# Side-chain recognition between a minibinder and a Queuovirinae neck protein

The target was a neck protein from unclassified Queuovirinae: MAASDAFYEGIIAKIRPVFAKLGTTYNVRSPAQFNEETLASVPGNTRNVVGIVADQQTTRELSSQAWRGMDGGDWVGTKNLILLPDAKPQPKEEVQVDGKWYSLDKLVPIKPADVTVIYILDVSK

The starting design was a 73-residue helical minibinder: SRRRKLRRFKRALRRVVRAQEAGDDDPDFDDLLDAAADYNPDVGGLVEAMKEAFEEGNDIAFNIIALILAILQ

Predicted complex (target, then binder):
Amino acid sequence: MAASDAFYEGIIAKIRPVFAKLGTTYNVRSPAQFNEETLASVPGNTRNVVGIVADQQTTRELSSQAWRGMDGGDWVGTKNLILLPDAKPQPKEEVQVDGKWYSLDKLVPIKPADVTVIYILDVSK
Amino acid sequence: SRRRKLRRFKRALRRVVRAQEAGDDDPDFDDLLDAAADYNPDVGGLVEAMKEAFEEGNDIAFNIIALILAILQ
């Protein structure tokens, strides 16, 4: 059990430089906040995360083998965003992909032990 | 070109994944490592981890690494 966690942490460590070199930056925003001084709702803060968008051919070919037994049919779209745990996504946040905002409460964590290795989000609409 | 190297890498990856799926006991990890070195040397560590997962019979780890390698651009 502890050895399995260390193995997956090692995988994450090897993925990081790959995402840093090959990934793309995406905007993430928090929910709108009520401002008591102005008595108005204002847009939430934004931050940047690194991710990779993969097309359906890539994710479908491998996901049907890798994720057999998951509720994976709903998370595999024609276009998927892959995030690292370093992105620290929160379910109340949204991420912008190709001009459209997607809720992070629909992220699927790939967590084979007590360690989330990646998150996958259907961004196909 | 980088696109040609990526295509070679993806083909080598697919061969290894399909060999594992078919129960082949000797997938061609050597060709995959060579293709990774040609495409992007930083990827080699993930390929070695995938080989280790294969040798241990750890299909979950194998499939996670294969997915990560497959989404590279």

## The site

The site combined helical target residues, including Phe7, Tyr8, Ile11 and Ile15, with hydrophobic strand residues such as Ile52, Ile82, Ile110 and Val117. Binder helix 4 lay across this surface. Helix 3 met target Lys14, Ile15 and Lys21, while helix 1 reached target Glu61, Leu62 and Gln65.

All structures and binding outcomes here are in silico predictions, not measurements. Each mutant was built on and compared with the template, meaning the best design up to that point.

## G45W

Per the model, G45W probably impaired recognition severely. Binder Gly45, in helix 3, had only grazed target Lys14, and the mutant could not be placed reliably on the target. Glycine permits very close approach, so the position may have lacked room for an indole ring. The template was kept.

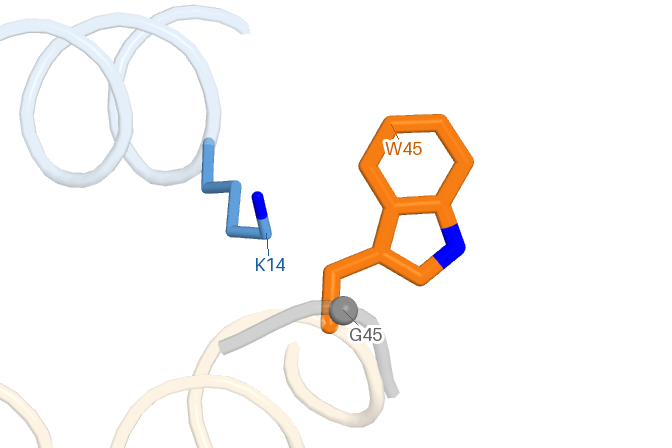
G45W beside target Lys14, with the old residue in gray, the new one in orange and the target's in blue. In every panel, a dashed line is a polar contact in that particular model; a bond that most other predictions lack is treated as absent in the text.

## L46F

In the calculations, L46F appeared to compromise binding greatly. Binder Leu46, in helix 3, had rested against target Lys14 and Ile15, but with phenylalanine no dependable complex emerged. A rigid ring presumably fitted poorly where a smaller aliphatic group had sat. Leucine stayed.

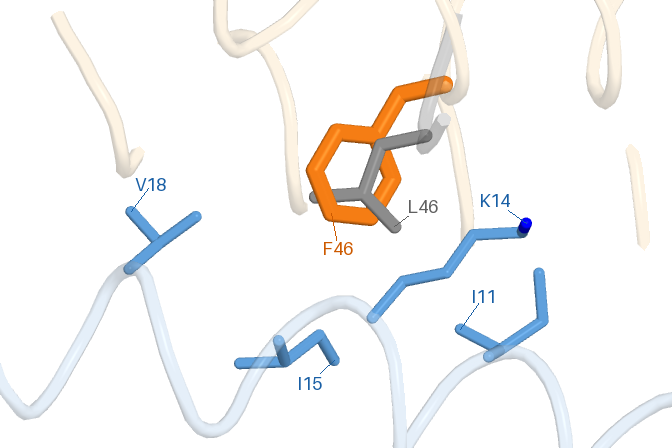
L46F among target Ile11, Lys14, Ile15 and Val18.

## N63L/L67M

For N63L/L67M, the predicted verdict was a loss. In binder helix 4, Leu63 kept the asparagine's contact with target Ala66. Met67 retained the leucine's partner, target Trp67, and also reached target Met70, Ile110 and Ile118. The wider contacts did not explain the decline, and neither substitution was tested alone. Both were dropped.

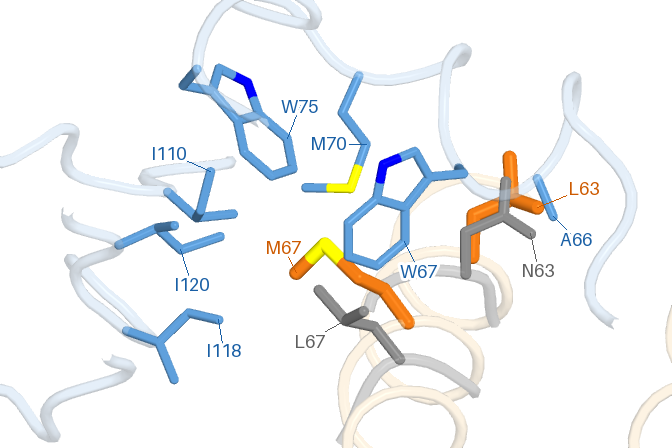
N63L/L67M with nearby target residues, including Ala66, Trp67, Met70, Ile110 and Ile118.

## V17A

According to the model, V17A probably left recognition intact. Binder Val17, in helix 1, had leaned on target Leu62, whereas alanine only skimmed target Gln65. Binder Asp42 also stopped packing against target Lys21. The valine's extra methyl groups seemed to contribute little here, and the template remained unchanged.

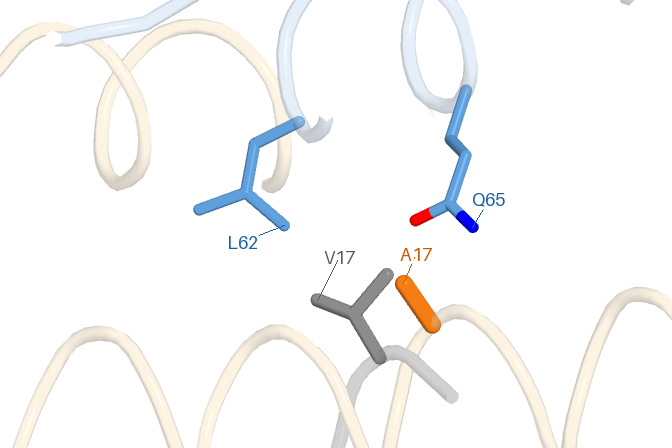
V17A near target Leu62 and Gln65.

## Y39V/D42W

Y39V/D42W appeared to weaken computed binding. Binder Tyr39, in helix 2, had touched target Leu22, but valine found no lasting partner. In helix 3, Trp42 lay against target Val18 and Lys21, giving up the aspartate's salt bridge to that lysine.

Elsewhere, binder Glu52 met target Phe7, binder Asn58 hydrogen-bonded to target Tyr8, and binder Leu67 reached target Ile82. Binder Leu46, Ile68 and Leu72, however, parted from target Ile15, Ile118 and Val18, respectively. The lost packing and charge pairing may have outweighed the additions. Neither substitution was kept.

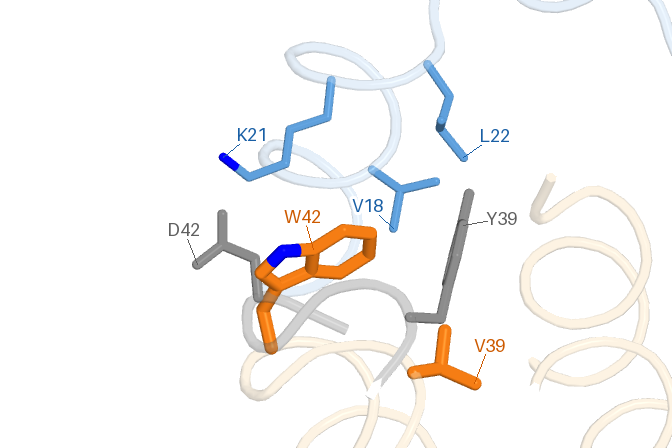
Y39V/D42W with target Val18, Lys21 and Leu22.

## R18N

The modelled verdict on R18N was neutral. Binder Arg18, in helix 1, had formed a salt bridge with target Glu61, while the shorter, uncharged asparagine merely brushed target Gln65. Packing also lapsed between binder Asp42 and target Lys21, and between binder Leu72 and target Val18 and Leu22. The bridge was perhaps worth little, as is common where water competes for charged groups. The template stood.

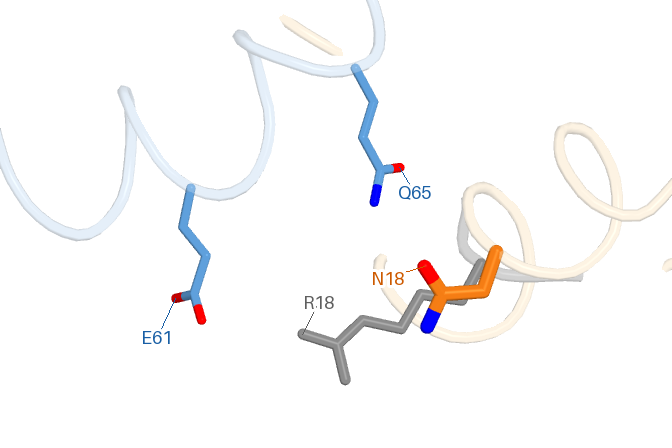
R18N near target Glu61 and Gln65.

## N63I/L72I

Per the model, N63I/L72I probably did great harm to recognition. Binder Asn63 had contacted target Ala66, and binder Leu72, just past helix 4, had covered target Val18 and Leu22. The mutant's placement was uncertain. Isoleucine branches close to the backbone and could have disturbed either site, but the effects could not be separated. The pair was discarded.

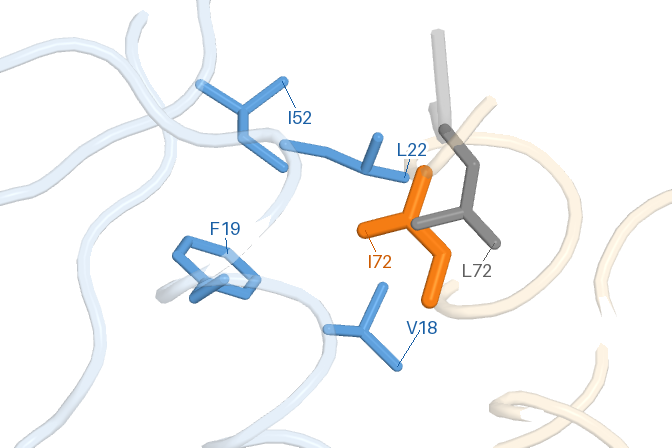
The L72I substitution among target Val18, Phe19, Leu22 and Ile52.

## A53T/N58Q

As computed, A53T/N58Q appeared to reduce binding sharply. Binder Ala53, in helix 3, had made glancing contact with target Phe7, as had binder Asn58, in the following loop, with target Phe7 and Tyr8. No trustworthy arrangement was found for the mutant. Both replacements were larger, so crowding near these rings was one possible cause. Neither was carried forward.

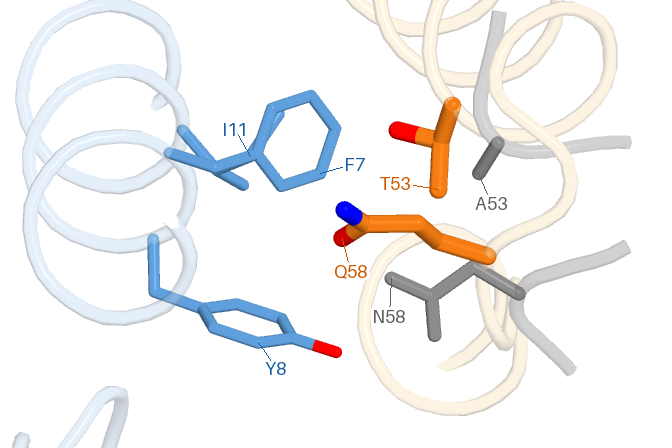
A53T/N58Q beside target Phe7, Tyr8 and Ile11.

## I64R

For I64R, the prediction was a heavy loss. Binder Ile64, in helix 4, had nestled among target Ile110, Pro112 and Val117, and the mutant had no well-defined binding mode. These nonpolar partners would probably offer a charged group little in return for shedding its water. Isoleucine was retained.

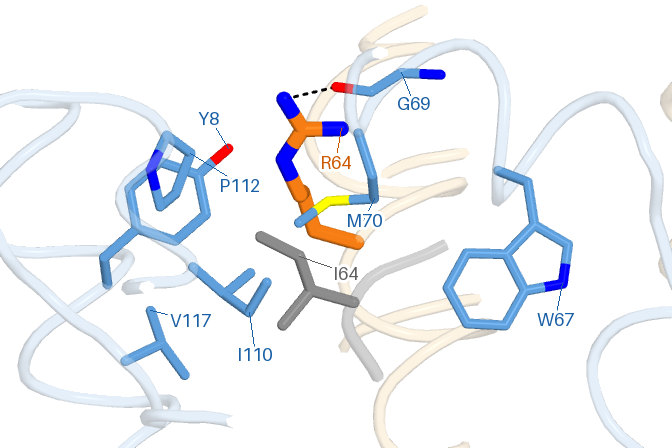
I64R with surrounding target residues, including Trp67, Ile110, Pro112 and Val117.

## L46Y

The model indicated that L46Y probably impaired recognition badly. The fit of binder Leu46 against target Lys14 and Ile15 gave way to an unresolved interface. Tyrosine thus behaved like phenylalanine, suggesting that the ring was the difficulty, with or without a hydroxyl. Leucine again stayed.

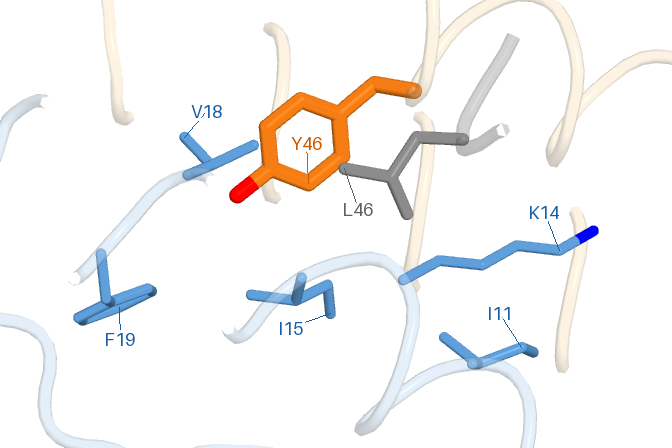
L46Y among target Ile11, Lys14, Ile15, Val18 and Phe19.

## N63H

N63H appeared neutral for computed binding. Binder residue 63 exchanged target Ala66 for target Ser64 in the same loop. Binder Leu13 gained contact with target Leu62, while binder Asp42 lost its packing against target Lys21. The position seemed to tolerate another polar side chain, but the template was not replaced.

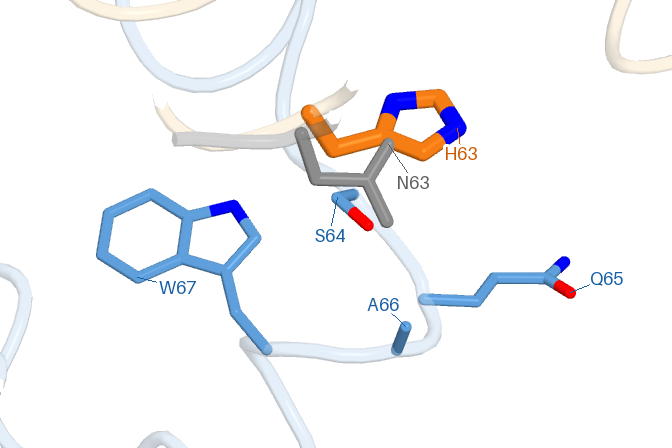
N63H beside target Ser64, Gln65, Ala66 and Trp67.

## E56R/A61I

For E56R/A61I, the predicted verdict was a gain. Binder Glu56, in helix 3, had lacked a consistent partner, whereas arginine lay against target Phe7. In helix 4, Ile61 preserved the alanine's contacts with target Phe7 and Tyr8 and added target Ile11.

Binder Lys10 also met target Glu61, binder Asn58 hydrogen-bonded to target Tyr8, and binder Ile64 traded target Pro112 for Ile118. Binder Asp42 and Ile65 ceased packing against target Lys21 and Ile11, respectively. Arginine can associate favorably with aromatic rings, and isoleucine may have filled spare hydrophobic space, so either could have helped. This mutant became the template.

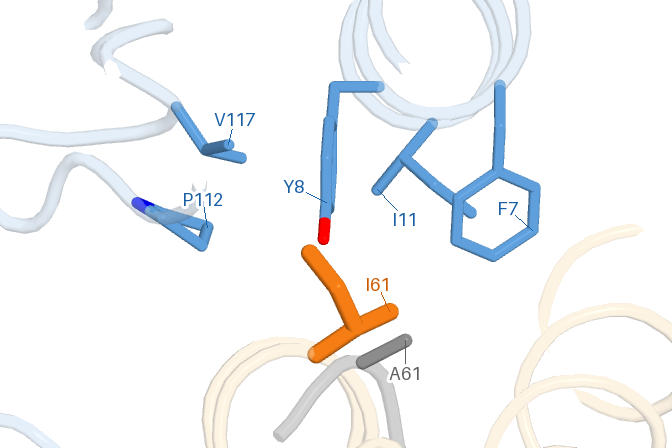
The A61I substitution among target Phe7, Tyr8, Ile11, Pro112 and Val117.

## R14S/A49E

Per the model, R14S/A49E probably left recognition far poorer than in the new template. Binder Arg14, in helix 1, had rested on target Glu61, which serine scarcely reached. In helix 3, Glu49 turned the alanine's faint contacts with target Ile11 and Lys14 into packing and formed a salt bridge with that lysine. Binder Ala70 gained target Thr59, and binder Lys10 lost target Glu61.

Removing the arginine or placing a carboxylate beside target Ile11 may have been costly, although the contacts did not clearly explain so large a decline. Both substitutions were set aside.

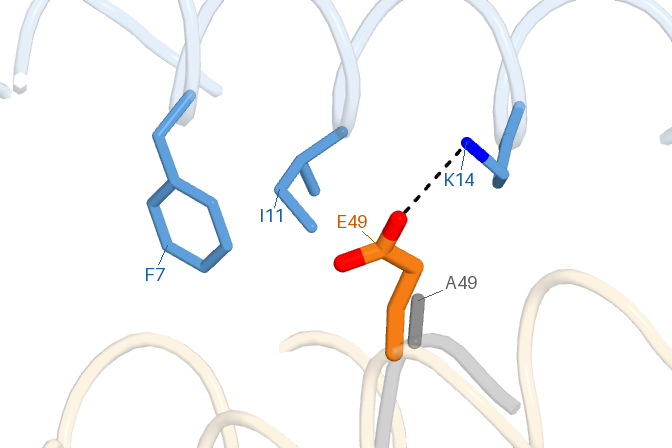
The A49E substitution near target Phe7, Ile11 and Lys14.

## E21H/L46Y

In the calculations, E21H/L46Y appeared to compromise binding severely. Binder Glu21, in helix 1, had hydrogen-bonded to target Ser63, and binder Leu46 had adjoined target Lys14. The mutant could not be positioned with confidence. L46Y alone had fared similarly on the earlier template, making it the likelier cause and leaving the histidine's effect unknown. The template was kept.

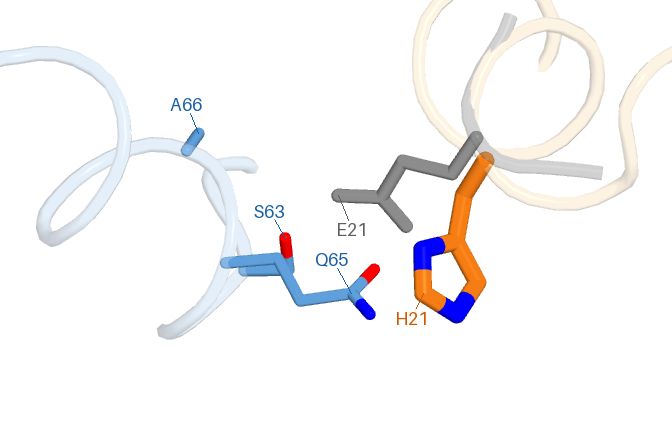
The E21H substitution, laid onto the earlier design's pose, near target Ser63, Gln65 and Ala66.

## L46K/E52D

The computed verdict on L46K/E52D was a large loss. In binder helix 3, Leu46 had contacted target Lys14 and Glu52 had contacted target Phe7, but the mutant gave no reliable complex. The new lysine may have been repelled by target Lys14, and the shorter aspartate may have fallen short of the ring. Neither was adopted.

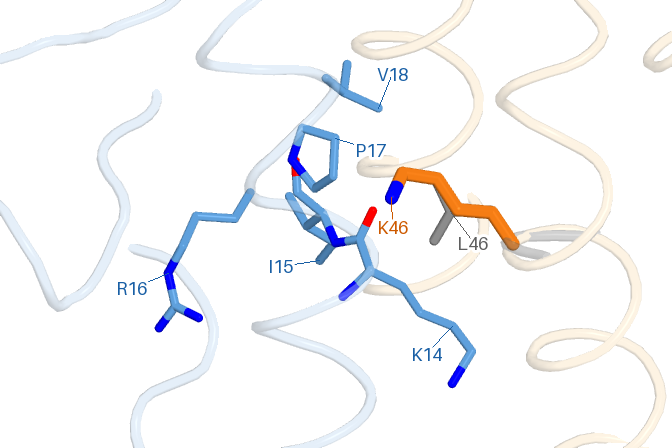
The L46K substitution, laid onto the earlier design's pose, beside target Lys14 through Val18.

## K10R/I61V

By the model's account, K10R/I61V probably weakened recognition greatly. Binder Lys10, in helix 1, had touched target Glu61, whereas arginine made no persistent contact. Binder Val61 still met target Phe7, Tyr8 and Ile11, as isoleucine had. Valine might have filled that space less snugly, but the contacts left the size of the effect unexplained. The template was unchanged.

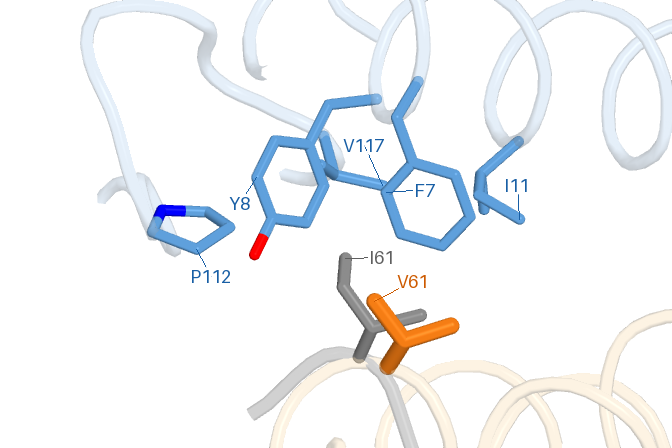
The I61V substitution among target Phe7, Tyr8, Ile11, Pro112 and Val117.

## I71N

I71N appeared to boost computed binding greatly. Binder Ile71, at the end of helix 4, had leaned on target Ile52. Asparagine instead sat against target Ala54 and hydrogen-bonded to target Thr59 and the backbone of target Asp55. Its amide probably satisfied polar groups that a hydrocarbon side chain could not.

Binder Leu13 and Val17 gained target Leu62 and Ser63, respectively, and binder Glu21 hydrogen-bonded to the backbone of target Ser64. Binder Lys10 left target Glu61, and binder Ile61 left target Phe7. The substitution was carried forward.

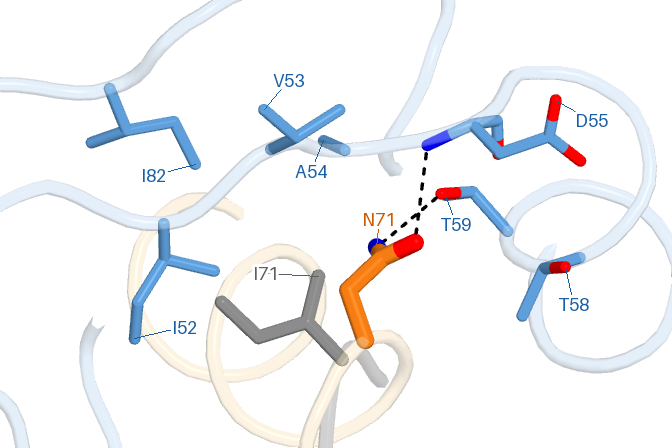
I71N with neighboring target residues, including Ile52, Ala54, Asp55 and Thr59.

## The final design

The best design, E56R/A61I/I71N, ranked far above the start in predicted binding and had a confidently modelled interface. Its sequence was: SRRRKLRRFKRALRRVVRAQEAGDDDPDFDDLLDAAADYNPDVGGLVEAMKEAFERGNDIIFNIIALILANLQ

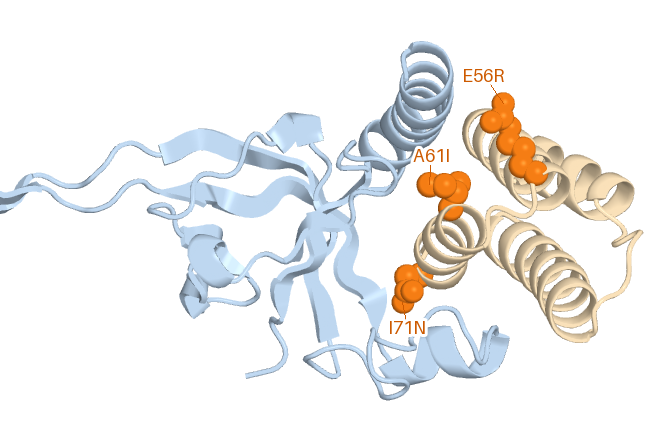
The final complex, with the target in pale blue, the binder in pale orange and side chains differing from the start as orange spheres.

## What the target asked of a binder

The predictions favored an aliphatic face on binder helix 4. Ile61 met target Tyr8, Ile11 and Val117, and Ile64 met target Ile110, Val117 and Ile118. Further along, Leu67 lay against target Trp67 and Ile82, and Ile68 against target Ile15 and Phe19. At binder position 71, the preference was for a small amide able to bond with target Thr59 and the Asp55 backbone, the only gain traceable to a single substitution.

On binder helix 3, the predictions favored glycine over tryptophan at position 45 and leucine at 46. Arg56, beside target Phe7, was favored jointly with Ile61. Binder positions 17, 18 and 63 each tolerated the single substitution tried.

The predictions argued against aromatic bulk at binder positions 45 and 46, and against arginine at 64. Charges at 46 and 49 and a smaller residue at 61 were also suspect, though on the evidence of paired substitutions only. Extra contacts or a new salt bridge did not ensure better predicted binding, which seemed to depend more on matching each side chain's size and polarity to its surroundings.